# Substitutions in a minibinder against a Laceyella phage tail assembly protein

The target was a phage tail assembly protein from Laceyella, possibly a single domain of it.

Target sequence: MANKVKGQRSFVAGGQTYTVHFDFNALAELEEATGLTVPKISEQMQDTSRISIKFMRALAWAGLLKHHGLSLTEAGEVMSQGDMNEIFMAVGEAFATSMMTEEQIRELEAQKKTGQKKVAPPTEPMSGTGIK

Starting binder: NNLDKIRIMFAVSFVLATIKIILEYGSEESQEKAAEMLEKFMKDLKKKYDDKDLLREAKKMVRKFLKDNGADDEFEGYVDILD

Co-folded model of the target and the binder:
């Protein structure tokens, strides 16, 4: 089960739900696999000339270590079975959240719940329109 | 060219995912940084690629994301960088 406050995100591939989470160990494994520090990895993710297929697989693989323990090959197979856009968004969100402290997230979640909700015209939640 | 499409999809997704987290959890100051990040990314993308179809696909991804997150008015000019 994905806990968004703890930096977990999910995607579906091959009819299965996968949880992406960059905990301390996942980040360490990612640094080893890429030979880059976390700040340099973040820079590389934004630079299309420095993005290889190996790099993309390493990101997904590391994010799947905590909950799924996949090999690099298995992670690559999972990526082939899913929507790359959904997978890359889940990986990116989990990675970006891992750069924030849990206290920061809790404080912002508290502010968000007491602030105005983002709202579209009244509808049900099926379209994500934001009344409730 | 297909590899370039995948690279752009990955980078765009990462940038948008980061902006989503900043919009969801960030202060208004952080949201201003998100706009700068998007602007820099779009300018760099335009510089690196002159394939009009590739840039149009990237523009569509960004525009859809911004609309889905209620931020299209604030960031619309940045999307037009790819024009």

All structures and binding effects described here were predicted by computation, and none was measured.

## Candidate 1: F10→Y, A11→G, M37→E

In binder helix 1, F10→Y added a hydroxyl to a ring lying among target M45, I51, F55, M56 and F88, and A11→G removed a methyl that only grazed the target. In helix 2, M37→E replaced a contact with target Q46.

The candidate was predicted to bind far worse than the start, which remained the current lead. No reliable pose emerged. Burying a hydroxyl or loosening the helix with glycine could each have been costly.

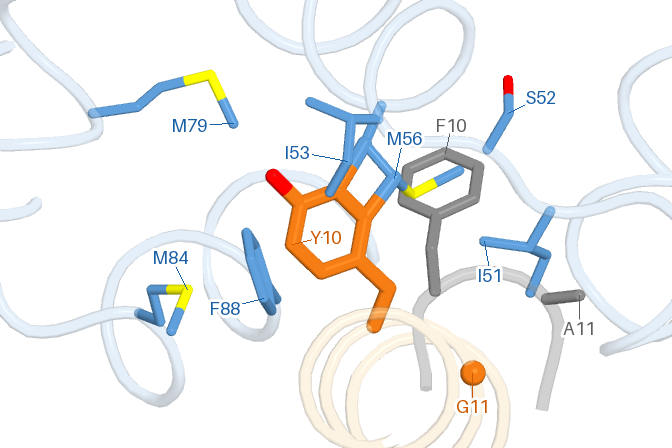
F10→Y and A11→G near target I51, M56 and F88, with old side chains gray, new ones orange and target residues blue. Here and below, any dashes link polar atoms that lie close in one sampled model; the text follows the consensus of the predictions, so the two can differ.

## Candidate 2: V15→W, E29→K

V15→W enlarged a helix 1 residue that brushed target Q46. E29→K reversed a helix 2 charge that had no steady partner on the target.

Predicted binding was much weaker. W15 hydrogen-bonded to the backbone of target M45 and lay against Q46, but the binder shifted, and its M9 left target M84 and F88. The bulky indole may have gained its contacts at the expense of existing packing.

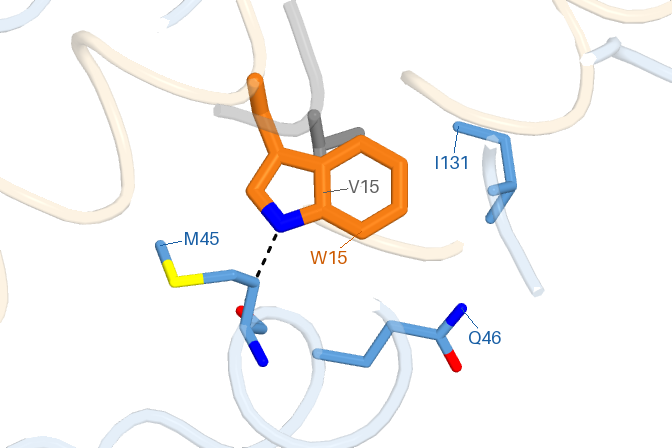
V15→W beside target M45, Q46 and I131.

## Candidate 3: I6→M, F10→Y, E29→L

I6→M changed a helix 1 residue resting on target M56. It came with F10→Y in the hydrophobic pocket and E29→L outside the interface.

The predicted effect was strongly negative. Y10 kept the pocket contacts and L29 reached target L108 and Q111, but M6 hardly met the target, and binder M9 again lost target M84 and F88. A polar hydroxyl may suit this pocket poorly even when the ring fits.

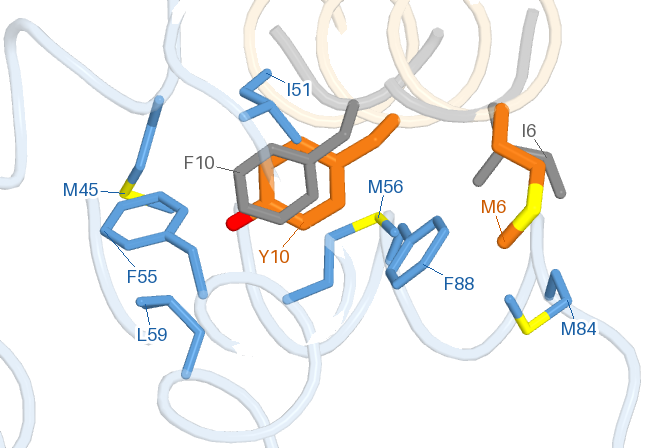
F10→Y and I6→M among target M45, I51, M56 and F88.

## Candidate 4: K48→R, Y49→T, M61→N

K48→R altered helix 2's salt bridge to target D47, and Y49→T shortened a loop residue that hydrogen-bonded to and leaned on target T48. M61→N lay in helix 3, just touching target N85.

This set was far inferior by the score. R48 kept the salt bridge and hydrogen-bonded to target T48, but T49 made no lasting contact and the pose moved. Loss of the tyrosine's reach was one plausible cause.

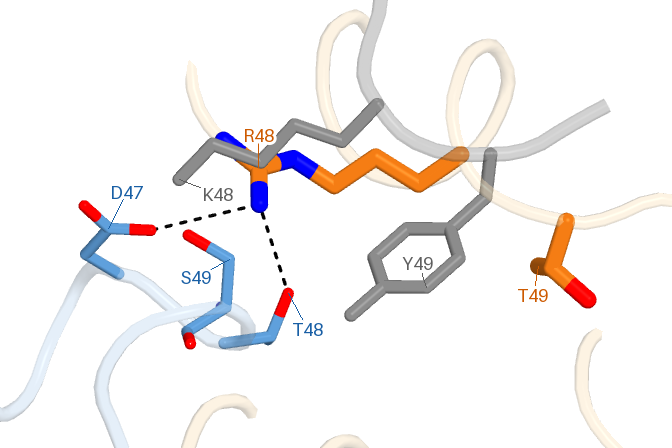
K48→R and Y49→T beside target D47, T48 and S49.

## Candidate 5: L16→F, A17→G, M37→K

In helix 1, L16→F enlarged a residue skimming target M89, and A17→G removed a methyl nestled against target M89, G92 and E93. M37→K changed a neighbor of target Q46.

The substitutions were expected to hurt, though less severely than the earlier ones. F16 and G17 made only glancing contact, while K37 met target I131 and K132. Glycine probably sacrificed both close packing and helix stability.

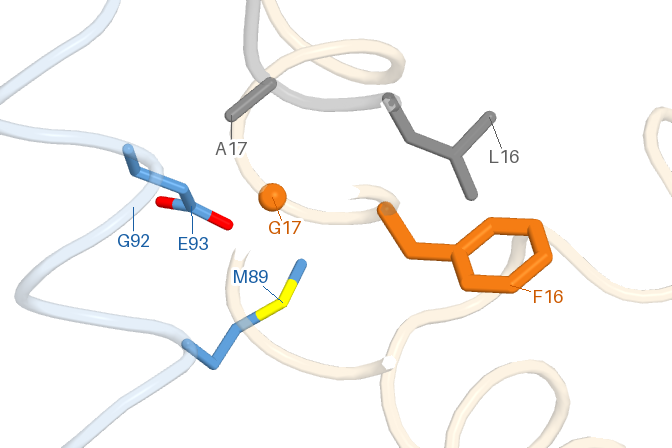
A17→G and L16→F facing target M89, G92 and E93.

## Candidate 6: F14→L, Y25→R

Two helix 1 aromatics were replaced. F14→L removed a ring lying against target M45, Q46 and F95, and Y25→R removed one against target M100 and L108.

The pair was predicted to bind much worse, and the binder could not be placed with confidence. Leucine may have underfilled the space left by F14, but no contacts were available to test that idea.

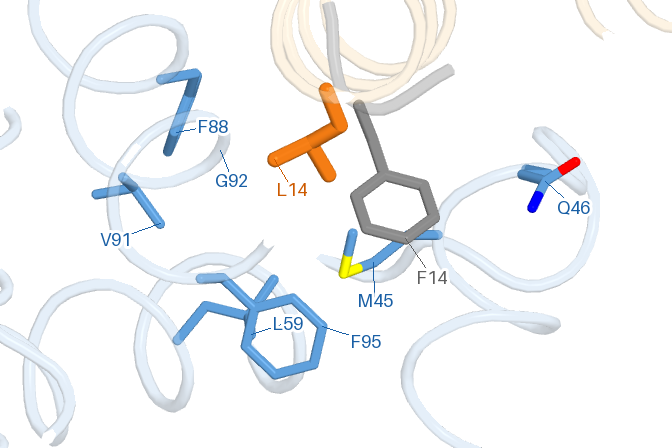
F14→L among target M45, Q46, F88 and F95.

## Candidate 7: F10→L, K48→S

F10→L put a smaller, aliphatic side chain in the hydrophobic pocket, and K48→S removed the charge paired with target D47.

Predicted binding became far weaker. L10 touched target M56, M84 and F88 but no longer reached M45, I51 or F55, and S48 found no steady partner. A partly empty pocket and the missing salt bridge could both have contributed.

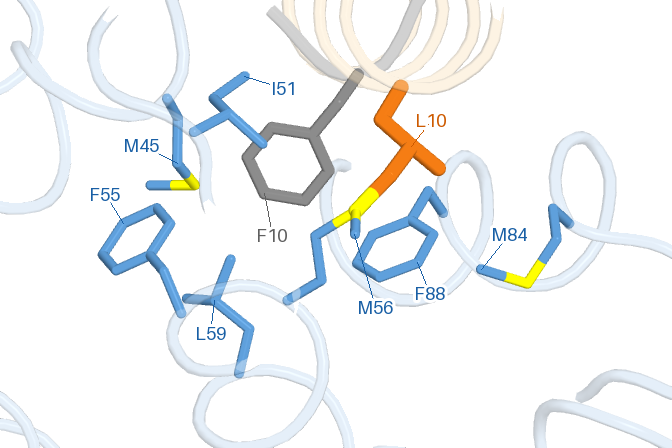
F10→L with target M45, I51, F55, M56 and F88.

## Candidate 8: R7→E, F41→E, L45→I

R7→E reversed the charge of a helix 1 residue that lay along target T48 and I51 and hydrogen-bonded to the I51 backbone. In helix 2, F41→E and L45→I changed residues in faint contact with target Q46 and T48, respectively.

By the score, the result was greatly inferior. E7 only grazed target I51, and the shifted binder lost its K48 salt bridge and Y49 hydrogen bond. Glutamate cannot donate a hydrogen bond as arginine does, and E41 may also have disturbed the binder's own packing.

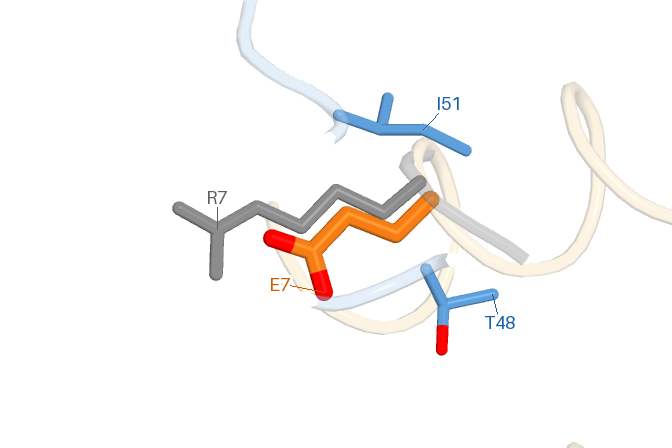
R7→E next to target T48 and I51.

## Candidate 9: F10→W, S13→K, N69→Q

F10→W enlarged the pocket ring. S13→K replaced a helix 1 serine that hydrogen-bonded to target N85 and touched F88 and M89, while N69→Q lay off the interface in helix 3.

The predicted effect was large and negative, with no dependable pose. Tryptophan may have been too big for the pocket, although the three effects could not be separated.

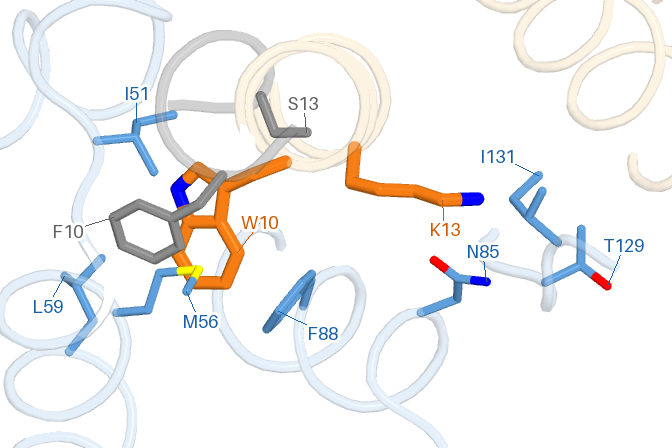
F10→W and S13→K near target I51, M56, N85 and F88.

## Candidate 10: L16→V, A17→V, I21→Y

L16→V shortened a marginal neighbor of target M89, and A17→V enlarged the residue facing target M89, G92 and E93. One helical turn later, I21→Y replaced a contact with target E93 and A96.

These changes were expected to hurt badly. V16 lost touch, V17 moved to target E93 and A96, and Y21 moved to T97 and M100. Binder M9 and S13 both left target F88, suggesting that the added bulk displaced the helix.

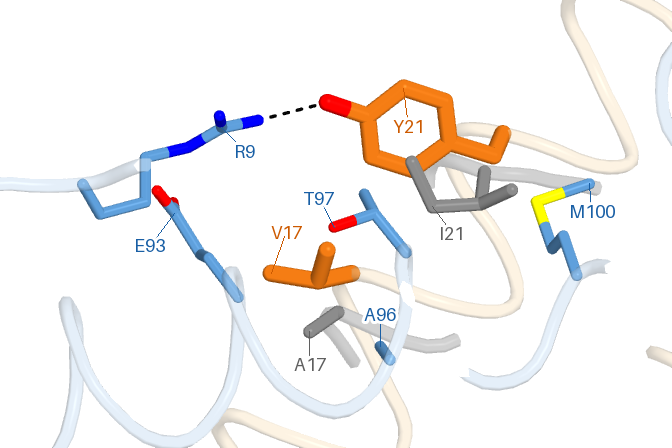
I21→Y and A17→V near target E93, A96, T97 and M100, with the old binder laid onto the new pose.

## Candidate 11: S13→K, F65→T

S13→K again replaced the serine bonded to target N85. This time it came with F65→T, which removed a helix 3 ring resting on target M89.

The candidate was predicted to bind better and became the current lead, so both substitutions were carried forward. In an adjusted pose, K13 lay along target N85, F88 and M89 without the hydrogen bond, and T65 scarcely reached M89. Lysine's long methylene chain may have covered this patch better, though neither change was tested alone. The result also cast suspicion on F10→W in candidate 9.

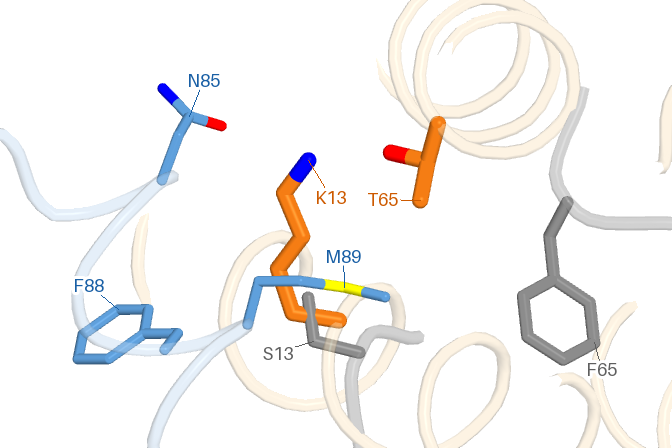
S13→K and F65→T beside target N85, F88 and M89.

## Candidate 12: I8→F, F10→M, Y25→Q

I8→F enlarged a helix 1 residue at the edge of target T48. F10→M removed the pocket ring, which now also reached target L59, and Y25→Q changed a contact with target M100.

Against the new lead, predicted binding was much weaker. F8 and Q25 kept the same neighbors, but M10 held only target M56 and F88. A flexible thioether apparently filled the pocket less well than a flat ring.

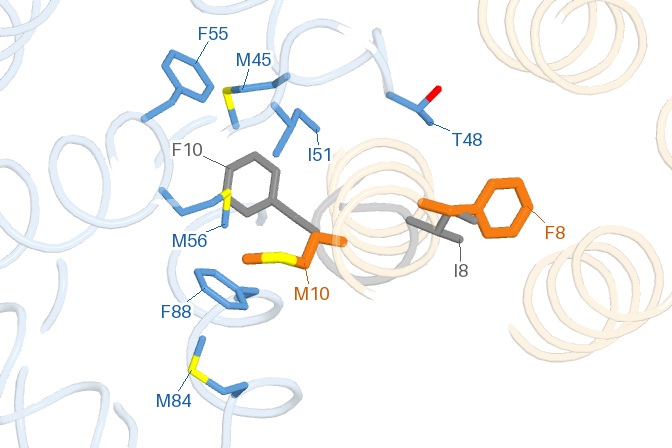
F10→M and I8→F with target T48, I51, M56 and F88.

## Candidate 13: F10→Y, V15→W

F10→Y returned the hydroxyl to the pocket, and V15→W enlarged a valine that sat against target Q46 in the current lead.

The combination was far inferior by the score and gave no trustworthy pose. Both substitutions had appeared in earlier losses, consistent with unwanted polarity at position 10, crowding at 15, or both.

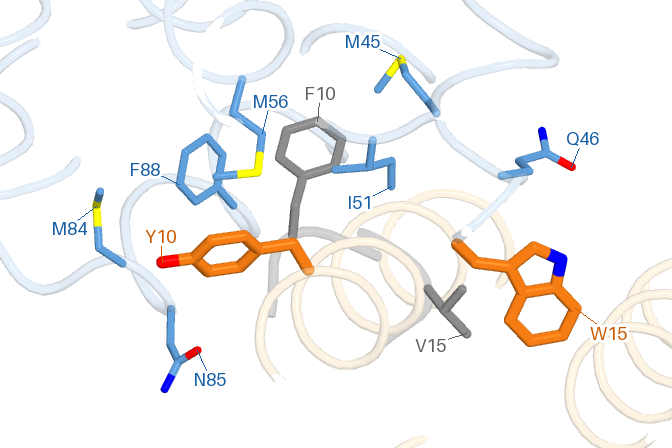
F10→Y and V15→W near target M45, Q46, M56 and F88.

## Candidate 14: L3→E, F14→L, K48→N

L3→E placed a charge where the start of helix 1 met target I53. F14→L removed the ring against target M45, Q46 and F95, and K48→N neutralized the partner of target D47.

This candidate was predicted to bind far worse. E3 disengaged, N48 formed no salt bridge, and L14 settled against target M45, F88 and V91 without reaching F95. Any of these losses might have mattered.

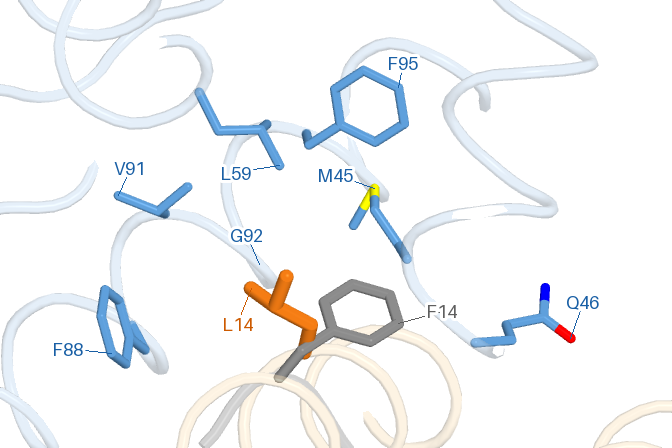
F14→L surrounded by target M45, F88, V91 and F95.

## Candidate 15: R7→D, I21→E, Y25→E

Three acids entered helix 1. R7→D removed the donor to the backbone of target I51, I21→E replaced a contact with target A96 and M100, and Y25→E replaced another with M100.

The predicted effect was sharply negative, and the binder's placement was uncertain. Carboxylates likely suited these nonpolar neighbors poorly, and nearby target E93 may have repelled binder E21.

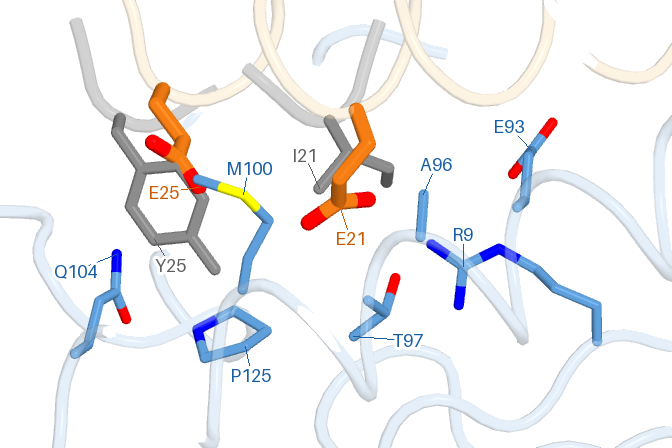
Y25→E and I21→E near target E93, A96 and M100, with the variant laid onto the earlier design's pose.

## Candidate 16: K13→V, T18→I

K13→V shortened the side chain spanning target N85, F88 and M89. T18→I enlarged a helix 1 residue touching target A96.

Together they were expected to hurt greatly. V13 kept the same neighbors, but I18 made only faint contact, and binder M9 slipped off target M84 and N85. Valine's shorter reach or isoleucine's bulk may have changed how the helix sat.

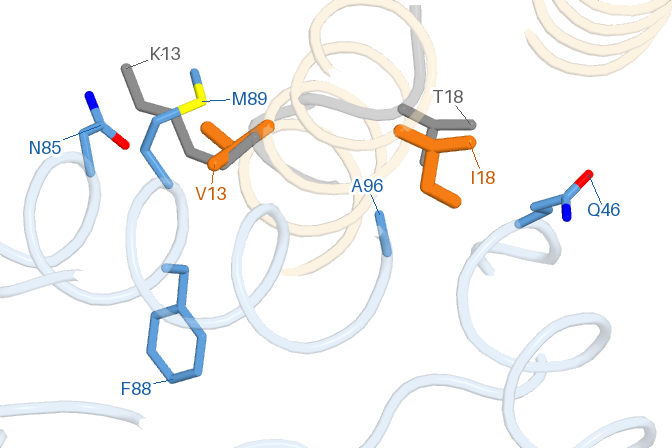
K13→V and T18→I with target N85, F88, M89 and A96.

## Candidate 17: F14→L, V15→W

F14→L shrank the residue against target M45, Q46 and F95, while V15→W enlarged its neighbor on Q46.

Predicted binding was again much weaker, with no credible pose to explain why. Every candidate carrying either substitution had fared poorly, which suggested that the original pair fitted this surface better.

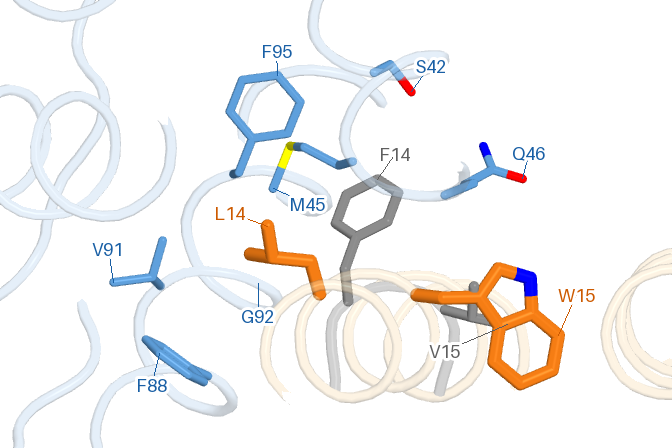
F14→L and V15→W near target M45, Q46 and F95, with the variant superimposed on the earlier design's pose.

## Candidate 18: F10→Y, I21→V

F10→Y in the pocket was paired with I21→V, which trimmed the side chain facing target A96 and M100.

The pair was predicted to bind much worse. V21 kept those neighbors and added target E93 and T97. Y10, however, lost target M45, F55 and L59 while gaining M84, and binder L3, I6 and M9 each lost packing. The hydroxyl may have forced the ring out of position.

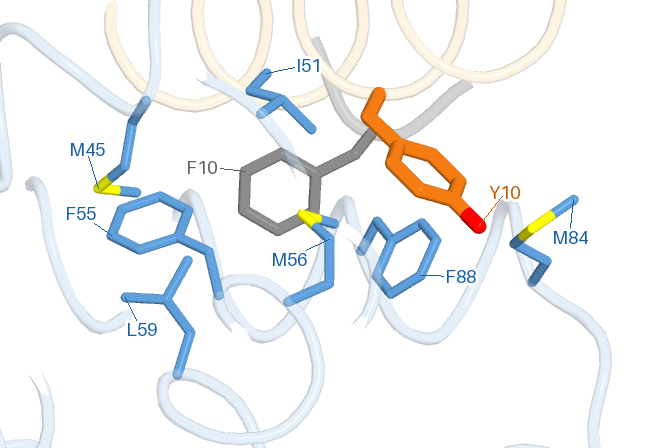
F10→Y among target M45, F55, L59, M84 and F88.

## Candidate 19: R7→K, Y25→R, Q31→Y

R7→K kept a positive charge beside target T48 and I51. Y25→R replaced the ring on target M100, and Q31→Y changed a helix 2 residue with no stable target contact.

The candidate was superior by the score and became the current lead. The pose shifted, with K7 still touching target I51 and bonding to its backbone, though no longer resting on T48. R25 merely brushed target Q104, and Y31 stayed off the interface. Lysine apparently preserved the donor role that the acids could not fill, but the contacts did not explain the gain.

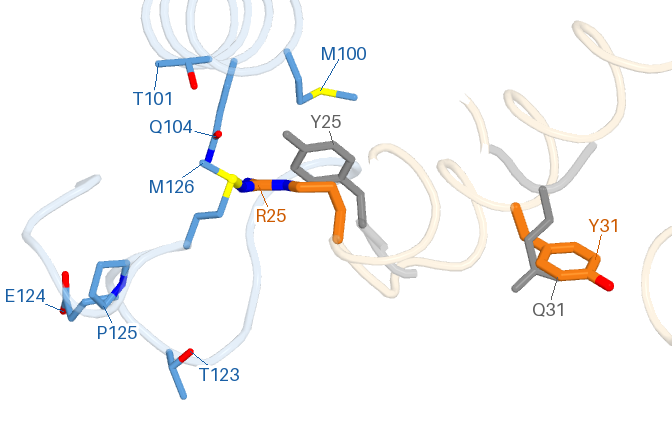
Y25→R and Q31→Y with target M100, Q104 and P125.

## The final design

Candidate 19 was the best overall. It carried R7→K, S13→K, Y25→R, Q31→Y and F65→T, had a confidently modelled interface, and was predicted to bind far better than the start.

Final sequence: NNLDKIKIMFAVKFVLATIKIILERGSEESYEKAAEMLEKFMKDLKKKYDDKDLLREAKKMVRKTLKDNGADDEFEGYVDILD

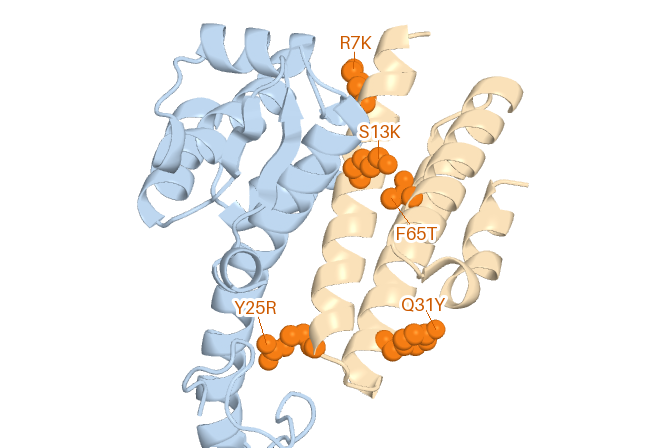
The whole final complex, with the target pale blue, the binder pale orange and side chains that differ from the start as orange spheres.

## What this target wants from a binder

The predictions favored an interface carried by helix 1, with F10 in the pocket of target M45, I51, F55, M56, L59 and F88, and F14 against target M45, Q46 and F95. Nonpolar binder residues L3, I6, M9 and I21 extended that surface, while compact A11, V15, A17 and T18 probably let the helix sit close. Many weaker candidates lost some of M9's packing.

Around this core, the predictions favored a long, positive hydrogen-bond donor at binder position 7 for the backbone of target I51, and K13 together with T65 near target M89. Every lead also kept binder K48 paired with target D47 and binder Y49 on target T48, and the final design retained the salt bridge from binder K20 to target E93.

The predictions disfavored candidates with Y, W, L or M at position 10, leucine at 14, tryptophan at 15, glycine or valine at 17, acids at 3, 7 or 21, or a neutral residue at 48. Because substitutions always came in groups, each preference remained an inference, with the most repeated evidence supporting phenylalanine at position 10.